The target is a HigA2-like protein from Gammaproteobacteria that contains a helix-turn-helix domain. The sequence used here may cover only one domain of the protein.

Target sequence: MIEIEESSGNVYDDLGMDNAIDMSAKSELATKMNEVIKARRLTHVQASEIMGLSQATISGILRGDFRDVGEARMKECLSLLEHDIPDQ

The starting design, a 90-residue minibinder: PSLVEKELKKAKNSKEVKKTLQKLVENAPLPGNEELIQARFALADLIREGASKKMMEKALKYVKRLRKKYPEHKEDADFLIEVTKYYIKN

Computed backbone of the complex, before any changes:
Amino acid sequence: MIEIEESSGNVYDDLGMDNAIDMSAKSELATKMNEVIKARRLTHVQASEIMGLSQATISGILRGDFRDVGEARMKECLSLLEHDIPDQ
Amino acid sequence: PSLVEKELKKAKNSKEVKKTLQKLVENAPLPGNEELIQARFALADLIREGASKKMMEKALKYVKRLRKKYPEHKEDADFLIEVTKYYIKN
Repeated sequence: MIEIEESSGNVYDDLGMDNAIDMSAKSELATKMNEVIKARRLTHVQASEIMGLSQATISGILRGDFRDVGEARMKECLSLLEHDIPDQ
Repeated sequence: PSLVEKELKKAKNSKEVKKTLQKLVENAPLPGNEELIQARFALADLIREGASKKMMEKALKYVKRLRKKYPEHKEDADFLIEVTKYYIKN
């Protein structure tokens, strides 16, 4: 167990949670997805269509329930969201 | 009384308390600050997985530090602190 007086920027590591590197990477991806969805004022339905994920999966990601979602898949979906052309 | 207190009055036992806390943290609007968003994600995971009191005490200290770091987001941090405190008590 590592005691840290100051944040390392990875809450999962700072708390000593399992799979901290993987979970931190997914947490950052989910944070970026939330920012894009909010900035573009997308509904979860619209985001699901752009990313090719079910609404249940996107809602889970945005609740922090992404342990079973692959990091590579999340990166791919974020890229689709970032490069989507408005007014399809 | 806070939304957390209102919802917890409905819970009849520790299992219902923890389930209520899970729903509250998962359904609340995401904070406006990236570190608080990630702290919320970690807290939701800890609650979902049934984390120990010792782990949640560490999480409490972490969120309290974020509240001091980001006073403009105090309300978001206070919500997370309240959820964490009730989890530890039950």

The site on the target is mostly helical. It takes in V11, Y12, D14 and L15, a stretch from M23 to N34, and I61 to R63, along with the loop residues G9, N10, G16, M17 and G64 to F66.

All structures and effects here are computed rather than measured, with each effect coming from a comparison of predicted interfaces. Every candidate makes one or more substitutions in the parent, the best binder design so far, and is judged against it.

## Candidate 1: R48Y

Binder R48, in helix 3, lies against target D65 and forms a salt bridge with it. The R48Y variant looks like a worse binder than the parent in the prediction. Tyrosine keeps no steady contact with the target, probably because a neutral ring cannot replace a flexible, positively charged partner for the aspartate.

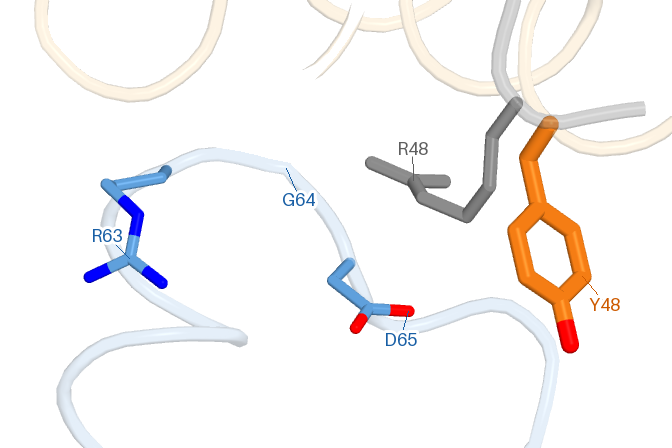
R48Y near target R63, G64 and D65, with the old side chain in gray, the new one in orange and target residues in blue. Only one of the repeated predictions is pictured each time, with dashes for its possible hydrogen bonds; the text goes by what most predictions agree on, which may be fewer bonds.

## Candidate 2: L30I

Binder L30 sits in a loop and rests on target N34. Predicted affinity goes down with L30I. Isoleucine still touches N34, but the salt bridge from binder R48 to target D65 disappears. Branching closer to the backbone may alter how the loop sits, although the local contacts offer no clear explanation.

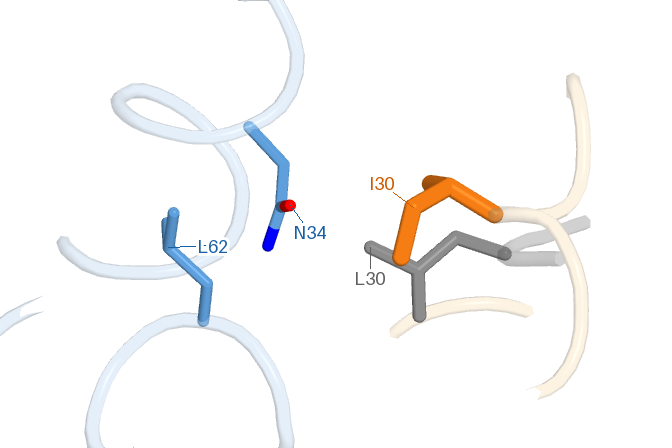
L30I with target N34 and L62.

## Candidate 3: A42P

Binder A42, in helix 3, nestles against target V11, Y12 and M17. A42P is expected to weaken the complex. Proline touches the same residues, so the likely cost lies in the backbone: it has no amide hydrogen to donate and tends to strain a helix.

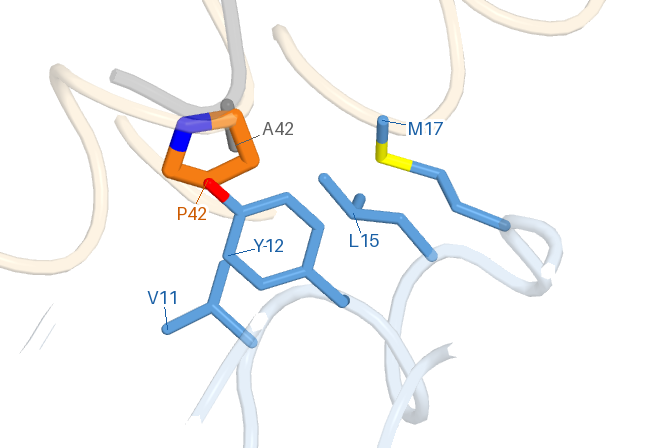
A42P among target V11, Y12, L15 and M17.

## Candidate 4: L30F

Here the binder's loop leucine, which contacts target N34, becomes phenylalanine. The L30F variant is predicted to bind more strongly than the parent, and it is carried forward.

The ring keeps N34 and also reaches target L62. Elsewhere, binder Q38 settles against target V11, binder R40 hydrogen-bonds to the backbone of target L62, and binder Y62 hydrogen-bonds to target D14. A longer nonpolar side chain plausibly fills space at this edge and seats the whole binder better.

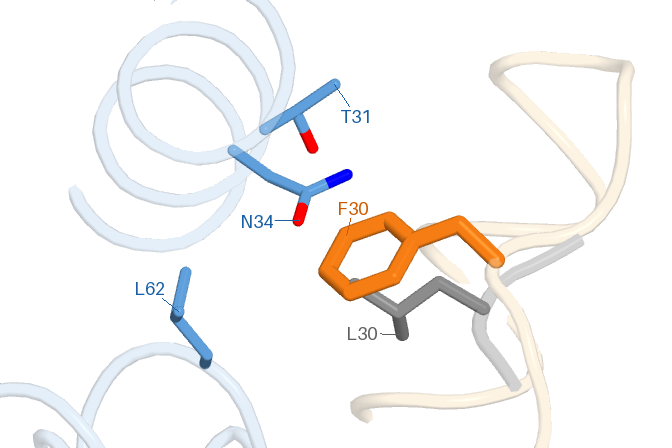
L30F with target T31, N34 and L62.

## Candidate 5: A59Q

Binder A59, in helix 4, faces target L15. As modelled, the A59Q variant looks like a far worse binder than the parent. Glutamine still meets L15, and binder E26 gains a salt bridge to target R63, but binder A42 loses target M17. The longer, polar side chain probably crowds a close nonpolar fit.

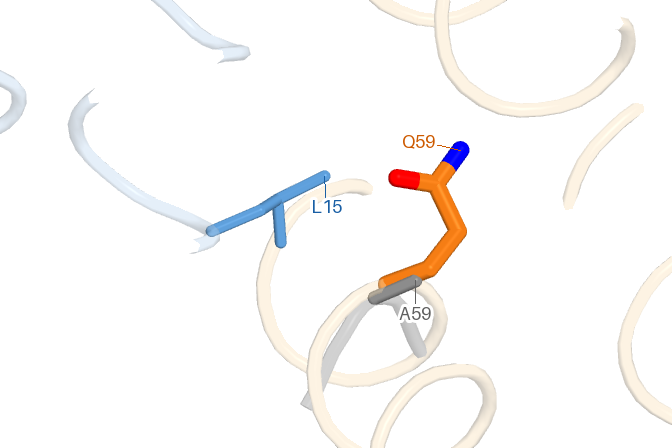
A59Q beside target L15.

## Candidate 6: F41L

Binder F41, in helix 3, spreads across target S27, A30, R63, G64 and F66. With F41L, predicted affinity drops sharply.

Of those partners, leucine keeps only R63 and G64. Binder Q38, R40 and A42 also lose contacts, with target V11, L62 and M17 respectively, while binder R48 picks up a hydrogen bond to the backbone of target R63. The broad ring seems to bridge two parts of the target that leucine is too small to span.

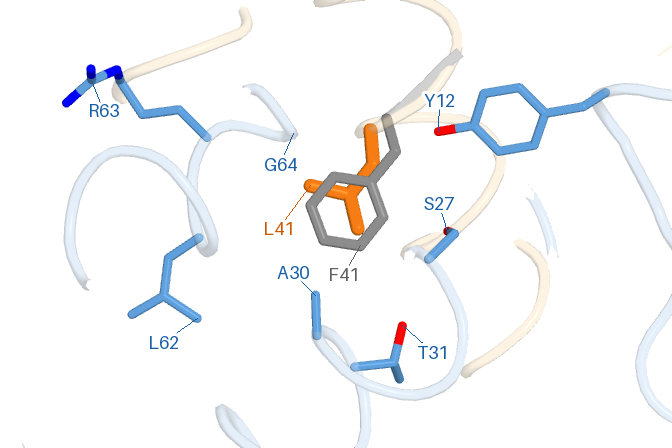
F41L among target Y12, S27, A30, T31, L62, R63 and G64.

## Candidate 7: Y62K

Binder Y62, in helix 4, lies over target V11, D14 and L15 and hydrogen-bonds to D14. Y62K is expected to strengthen the complex, so the new parent carries both L30F and Y62K.

Lysine keeps these neighbours and forms a salt bridge with D14. Its carbon chain can cover nonpolar surface while its tip meets the acid, which likely explains the gain. Binder Q38 adds hydrogen bonds to target S24 and the V11 backbone, and binder R48 adds one to the target R63 backbone, though binder A42 slips off target V11.

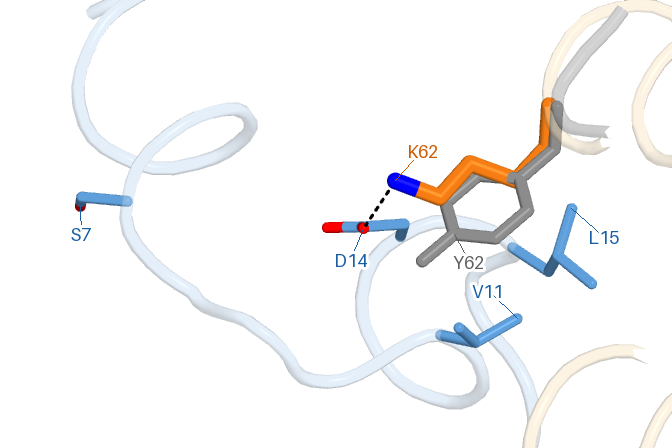
Y62K with target S7, V11, D14 and L15.

## Candidate 8: G32K

Binder G32 is a loop residue with no lasting contact with the target. The G32K variant is predicted to bind on par with the parent, which is retained. Lysine finds no partner either, and a charge that has nothing to pair with probably contributes little.

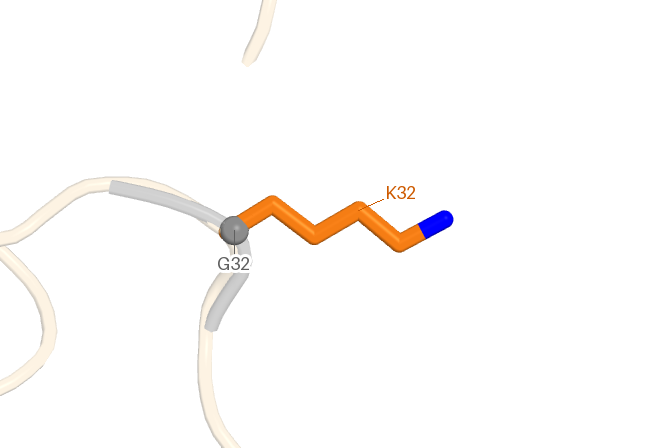
G32K, with no target residue close enough to be drawn.

## Candidate 9: L46E

Binder L46, in helix 3, leans on target M17. In the prediction, the L46E variant looks like a much poorer binder than the parent. It cannot be placed reliably on the target, so its contacts are unknown. A likely cause is the cost of taking a carboxylate out of water and setting it against a nonpolar methionine.

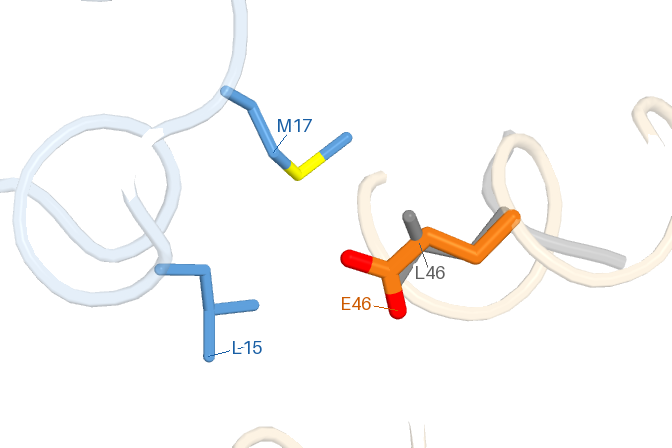
L46E laid onto the parent's pose, near target L15 and M17.

## Candidate 10: E34F, E35L, Q38Y and L46Y

All four substitutions fall in binder helix 3. E34 has no steady target contact, and E35 only grazes target G9 and V11. Q38 lies against target V11 and S24 and hydrogen-bonds to S24, S27 and the V11 backbone, while L46 touches target M17.

Predicted affinity falls steeply for this combination, and no trustworthy binding arrangement emerges. Replacing the compact amide of Q38 could break its hydrogen bonds, and the added rings could crowd the interface, but no single substitution can be blamed.

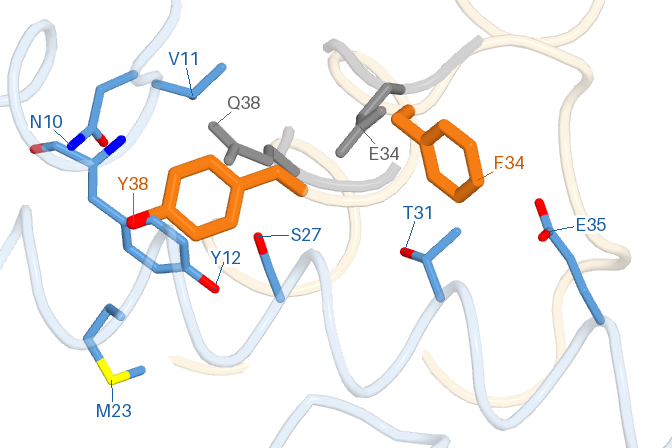
Q38Y and E34F laid onto the parent's pose, near target N10, V11, Y12, M23, S27, T31 and E35.

## Candidate 11: E72K

Binder E72 lies in a loop and does not engage the target in any steady way. E72K is expected to leave the complex essentially unchanged, and the parent stays. Lysine is equally unengaged, which suggests that this position is too distant for a charge reversal to matter.

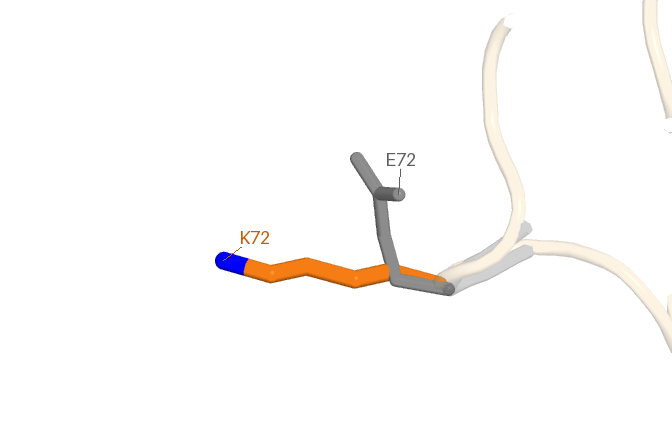
E72K, with no target residue near enough to be shown.

## Candidate 12: A59L

The binder alanine facing target L15 now becomes leucine. The A59L variant is predicted to bind more weakly than the parent. Leucine touches L15, but binder A42 and D45 both lose target M17, and binder R48 loses its hydrogen bond to the target R63 backbone.

Taken with A59Q, this points to limited room at position 59. Both larger residues appear to nudge helix 3 away from M17, even when the side chain is nonpolar.

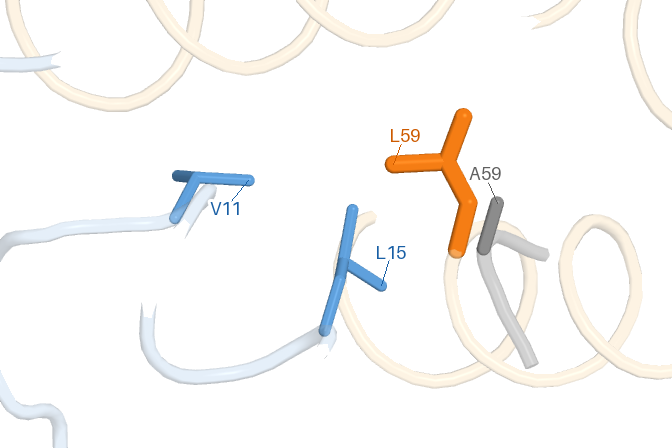
A59L beside target V11 and L15.

## Candidate 13: D45L

Binder D45, in helix 3, touches target M17 and forms a salt bridge with target R67. As modelled, the D45L variant looks like neither a better nor a worse binder, so the parent is kept. Leucine rests on both M17 and R67, and binder Q38 gains contact with target Y12. The added nonpolar packing may roughly repay the lost charge pair.

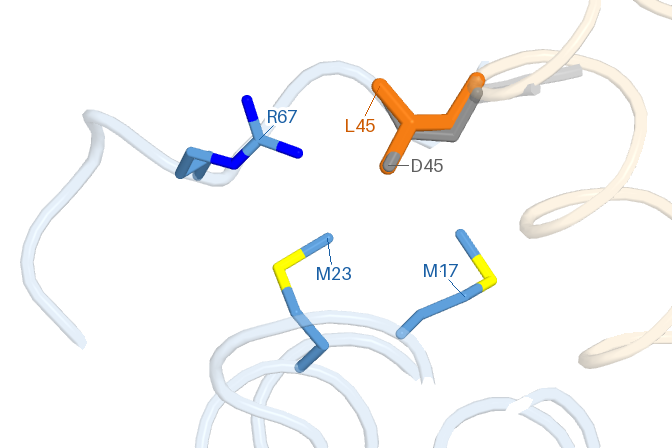
D45L with target M17, M23 and R67.

## Candidate 14: E26W

Binder E26, in helix 2, lies against target R63. Predicted affinity declines with E26W. Tryptophan also contacts R63, but binder R48 loses its hydrogen bonds to the backbone of target R63 and G64. The bulky ring may disturb this corner, and it removes a negative charge that suits the neighbouring arginine.

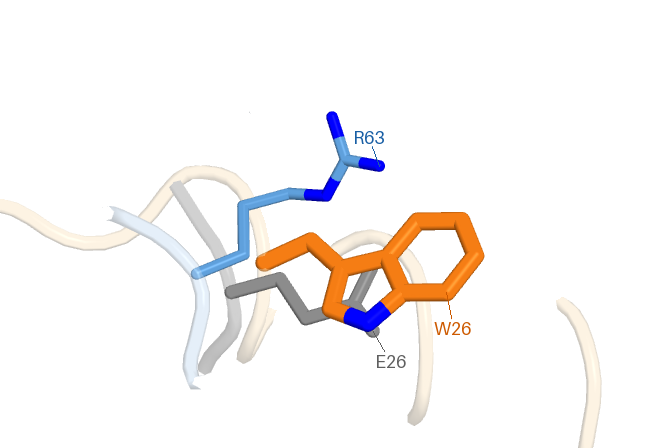
E26W beside target R63.

## Candidate 15: R48S

In the current parent, binder R48 hydrogen-bonds to the backbone of target R63 and G64 and lies along target D65. R48S is expected to weaken the complex greatly. Serine, like tyrosine before it, makes no lasting target contact. Both lack a positive charge, and serine is probably also too short to reach this loop.

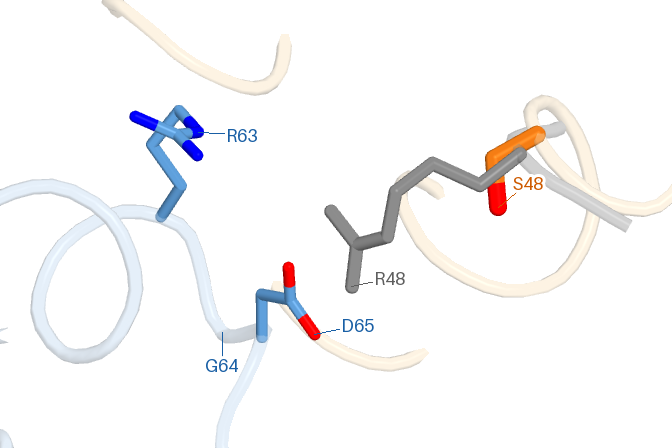
R48S near target R63, G64 and D65.

## Candidate 16: F30E, R40A, A42G and L46A

Binder F30 contacts target N34 and L62 from its loop. In binder helix 3, R40 just brushes target L62 and R63, A42 meets target Y12 and M17, and L46 also meets M17.

This variant is predicted to bind far more weakly than the parent, and its position on the target is too uncertain to give contacts. Together the substitutions strip nonpolar surface from two patches and put a flexible glycine in a helix. Any of these could matter, and their effects cannot be separated.

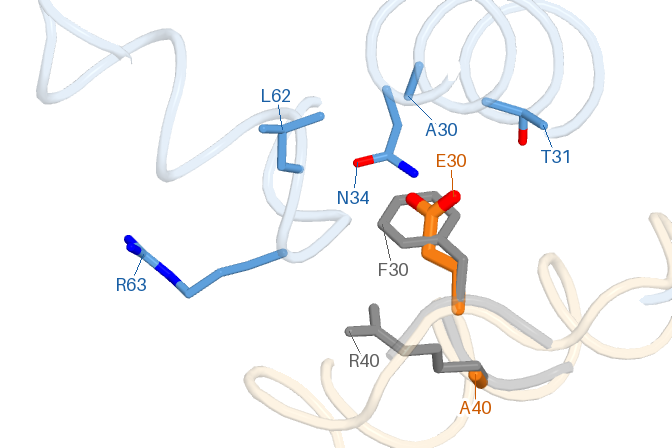
F30E and R40A laid onto the parent's pose, near target A30, T31, N34, L62 and R63.

## Candidate 17: R40K, D45L, R48K and R67K

In binder helix 3, R40 skims target L62 and R63, and D45 touches target M17 and pairs with target R67. Binder R48 contacts target D65 and hydrogen-bonds to the backbone of target R63 and G64. The binder's own R67, in helix 4, has no steady target contact.

This variant looks like a better binder than the parent in the prediction, and all four substitutions are carried forward.

Binder K48 trades the backbone hydrogen bonds for a salt bridge with target D65, and L45 rests on target M17. K40 only grazes target L62, and K67 remains unengaged. Binder E35 and Q38 gain contact with target G9 and Y12, respectively. The new charge pair may help, but D45L alone makes little difference and the lysines are not tested singly, so the credit belongs to the set.

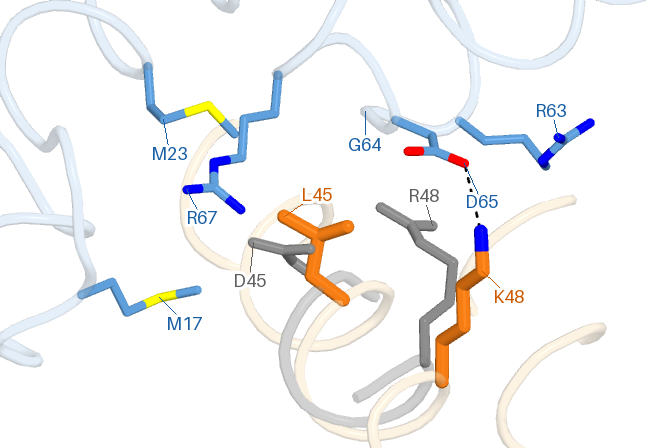
D45L and R48K with target M17, M23, R63, G64, D65 and R67.

## Candidate 18: F30I

Binder F30 lies against target N34 and L62. With F30I, predicted affinity goes down, and the parent is retained. Isoleucine touches target T31 and N34 but not L62, and binder Q38 loses its hydrogen bond to target S27. Isoleucine ranks below both leucine and phenylalanine here, which suggests that its shape fits poorly and that the ring's reach toward L62 is useful.

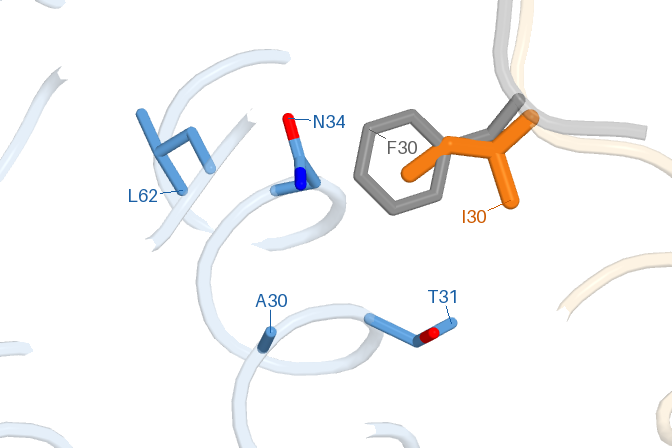
F30I with target A30, T31, N34 and L62.

## What the predictions favor

The best design is candidate 17, which carries L30F, R40K, D45L, R48K, Y62K and R67K. It is predicted to bind far better than the starting design, with a confidently modelled interface.

Final sequence: PSLVEKELKKAKNSKEVKKTLQKLVENAPFPGNEELIQAKFALALLIKEGASKKMMEKALKKVKRLKKKYPEHKEDADFLIEVTKYYIKN

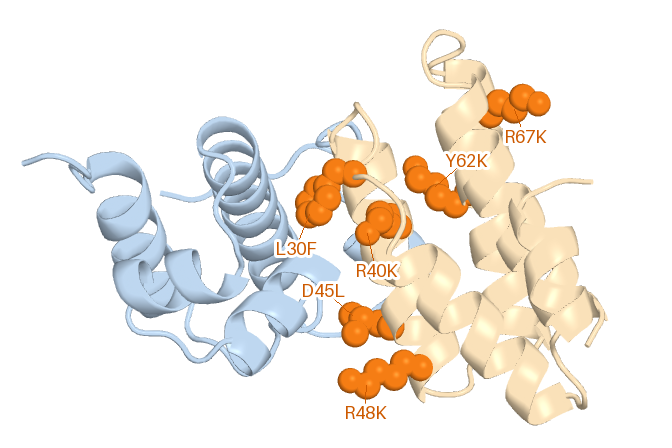
The final complex, with the target in pale blue, the binder in pale orange and the side chains that differ from the start as orange spheres.

The predictions favor aromatic rings at binder positions 41 and 30. F41 spans target S27, A30, L62, R63, G64 and F66, and F30 joins target N34 and L62. Around target M17 they favor leucine at binder position 46, with either leucine or aspartate tolerated at 45. Alanine suits the close fits at binder position 42, against target Y12 and M17, and at 59, against target L15.

The favored polar contacts come from long, positive side chains: lysine at binder position 62 for target D14, and lysine or arginine at 48 for target D65. Glutamate is preferred to tryptophan at 26, beside target R63. Binder Q38 hydrogen-bonds to target S24, S27 and the V11 backbone, though its contribution is never tested alone.

The predictions argue against leucine at binder position 41, isoleucine at 30, proline at 42, an acid at 46, a neutral residue at 48 and added bulk at 59. Lysine at the unengaged loop positions 32 and 72 is expected to make little difference.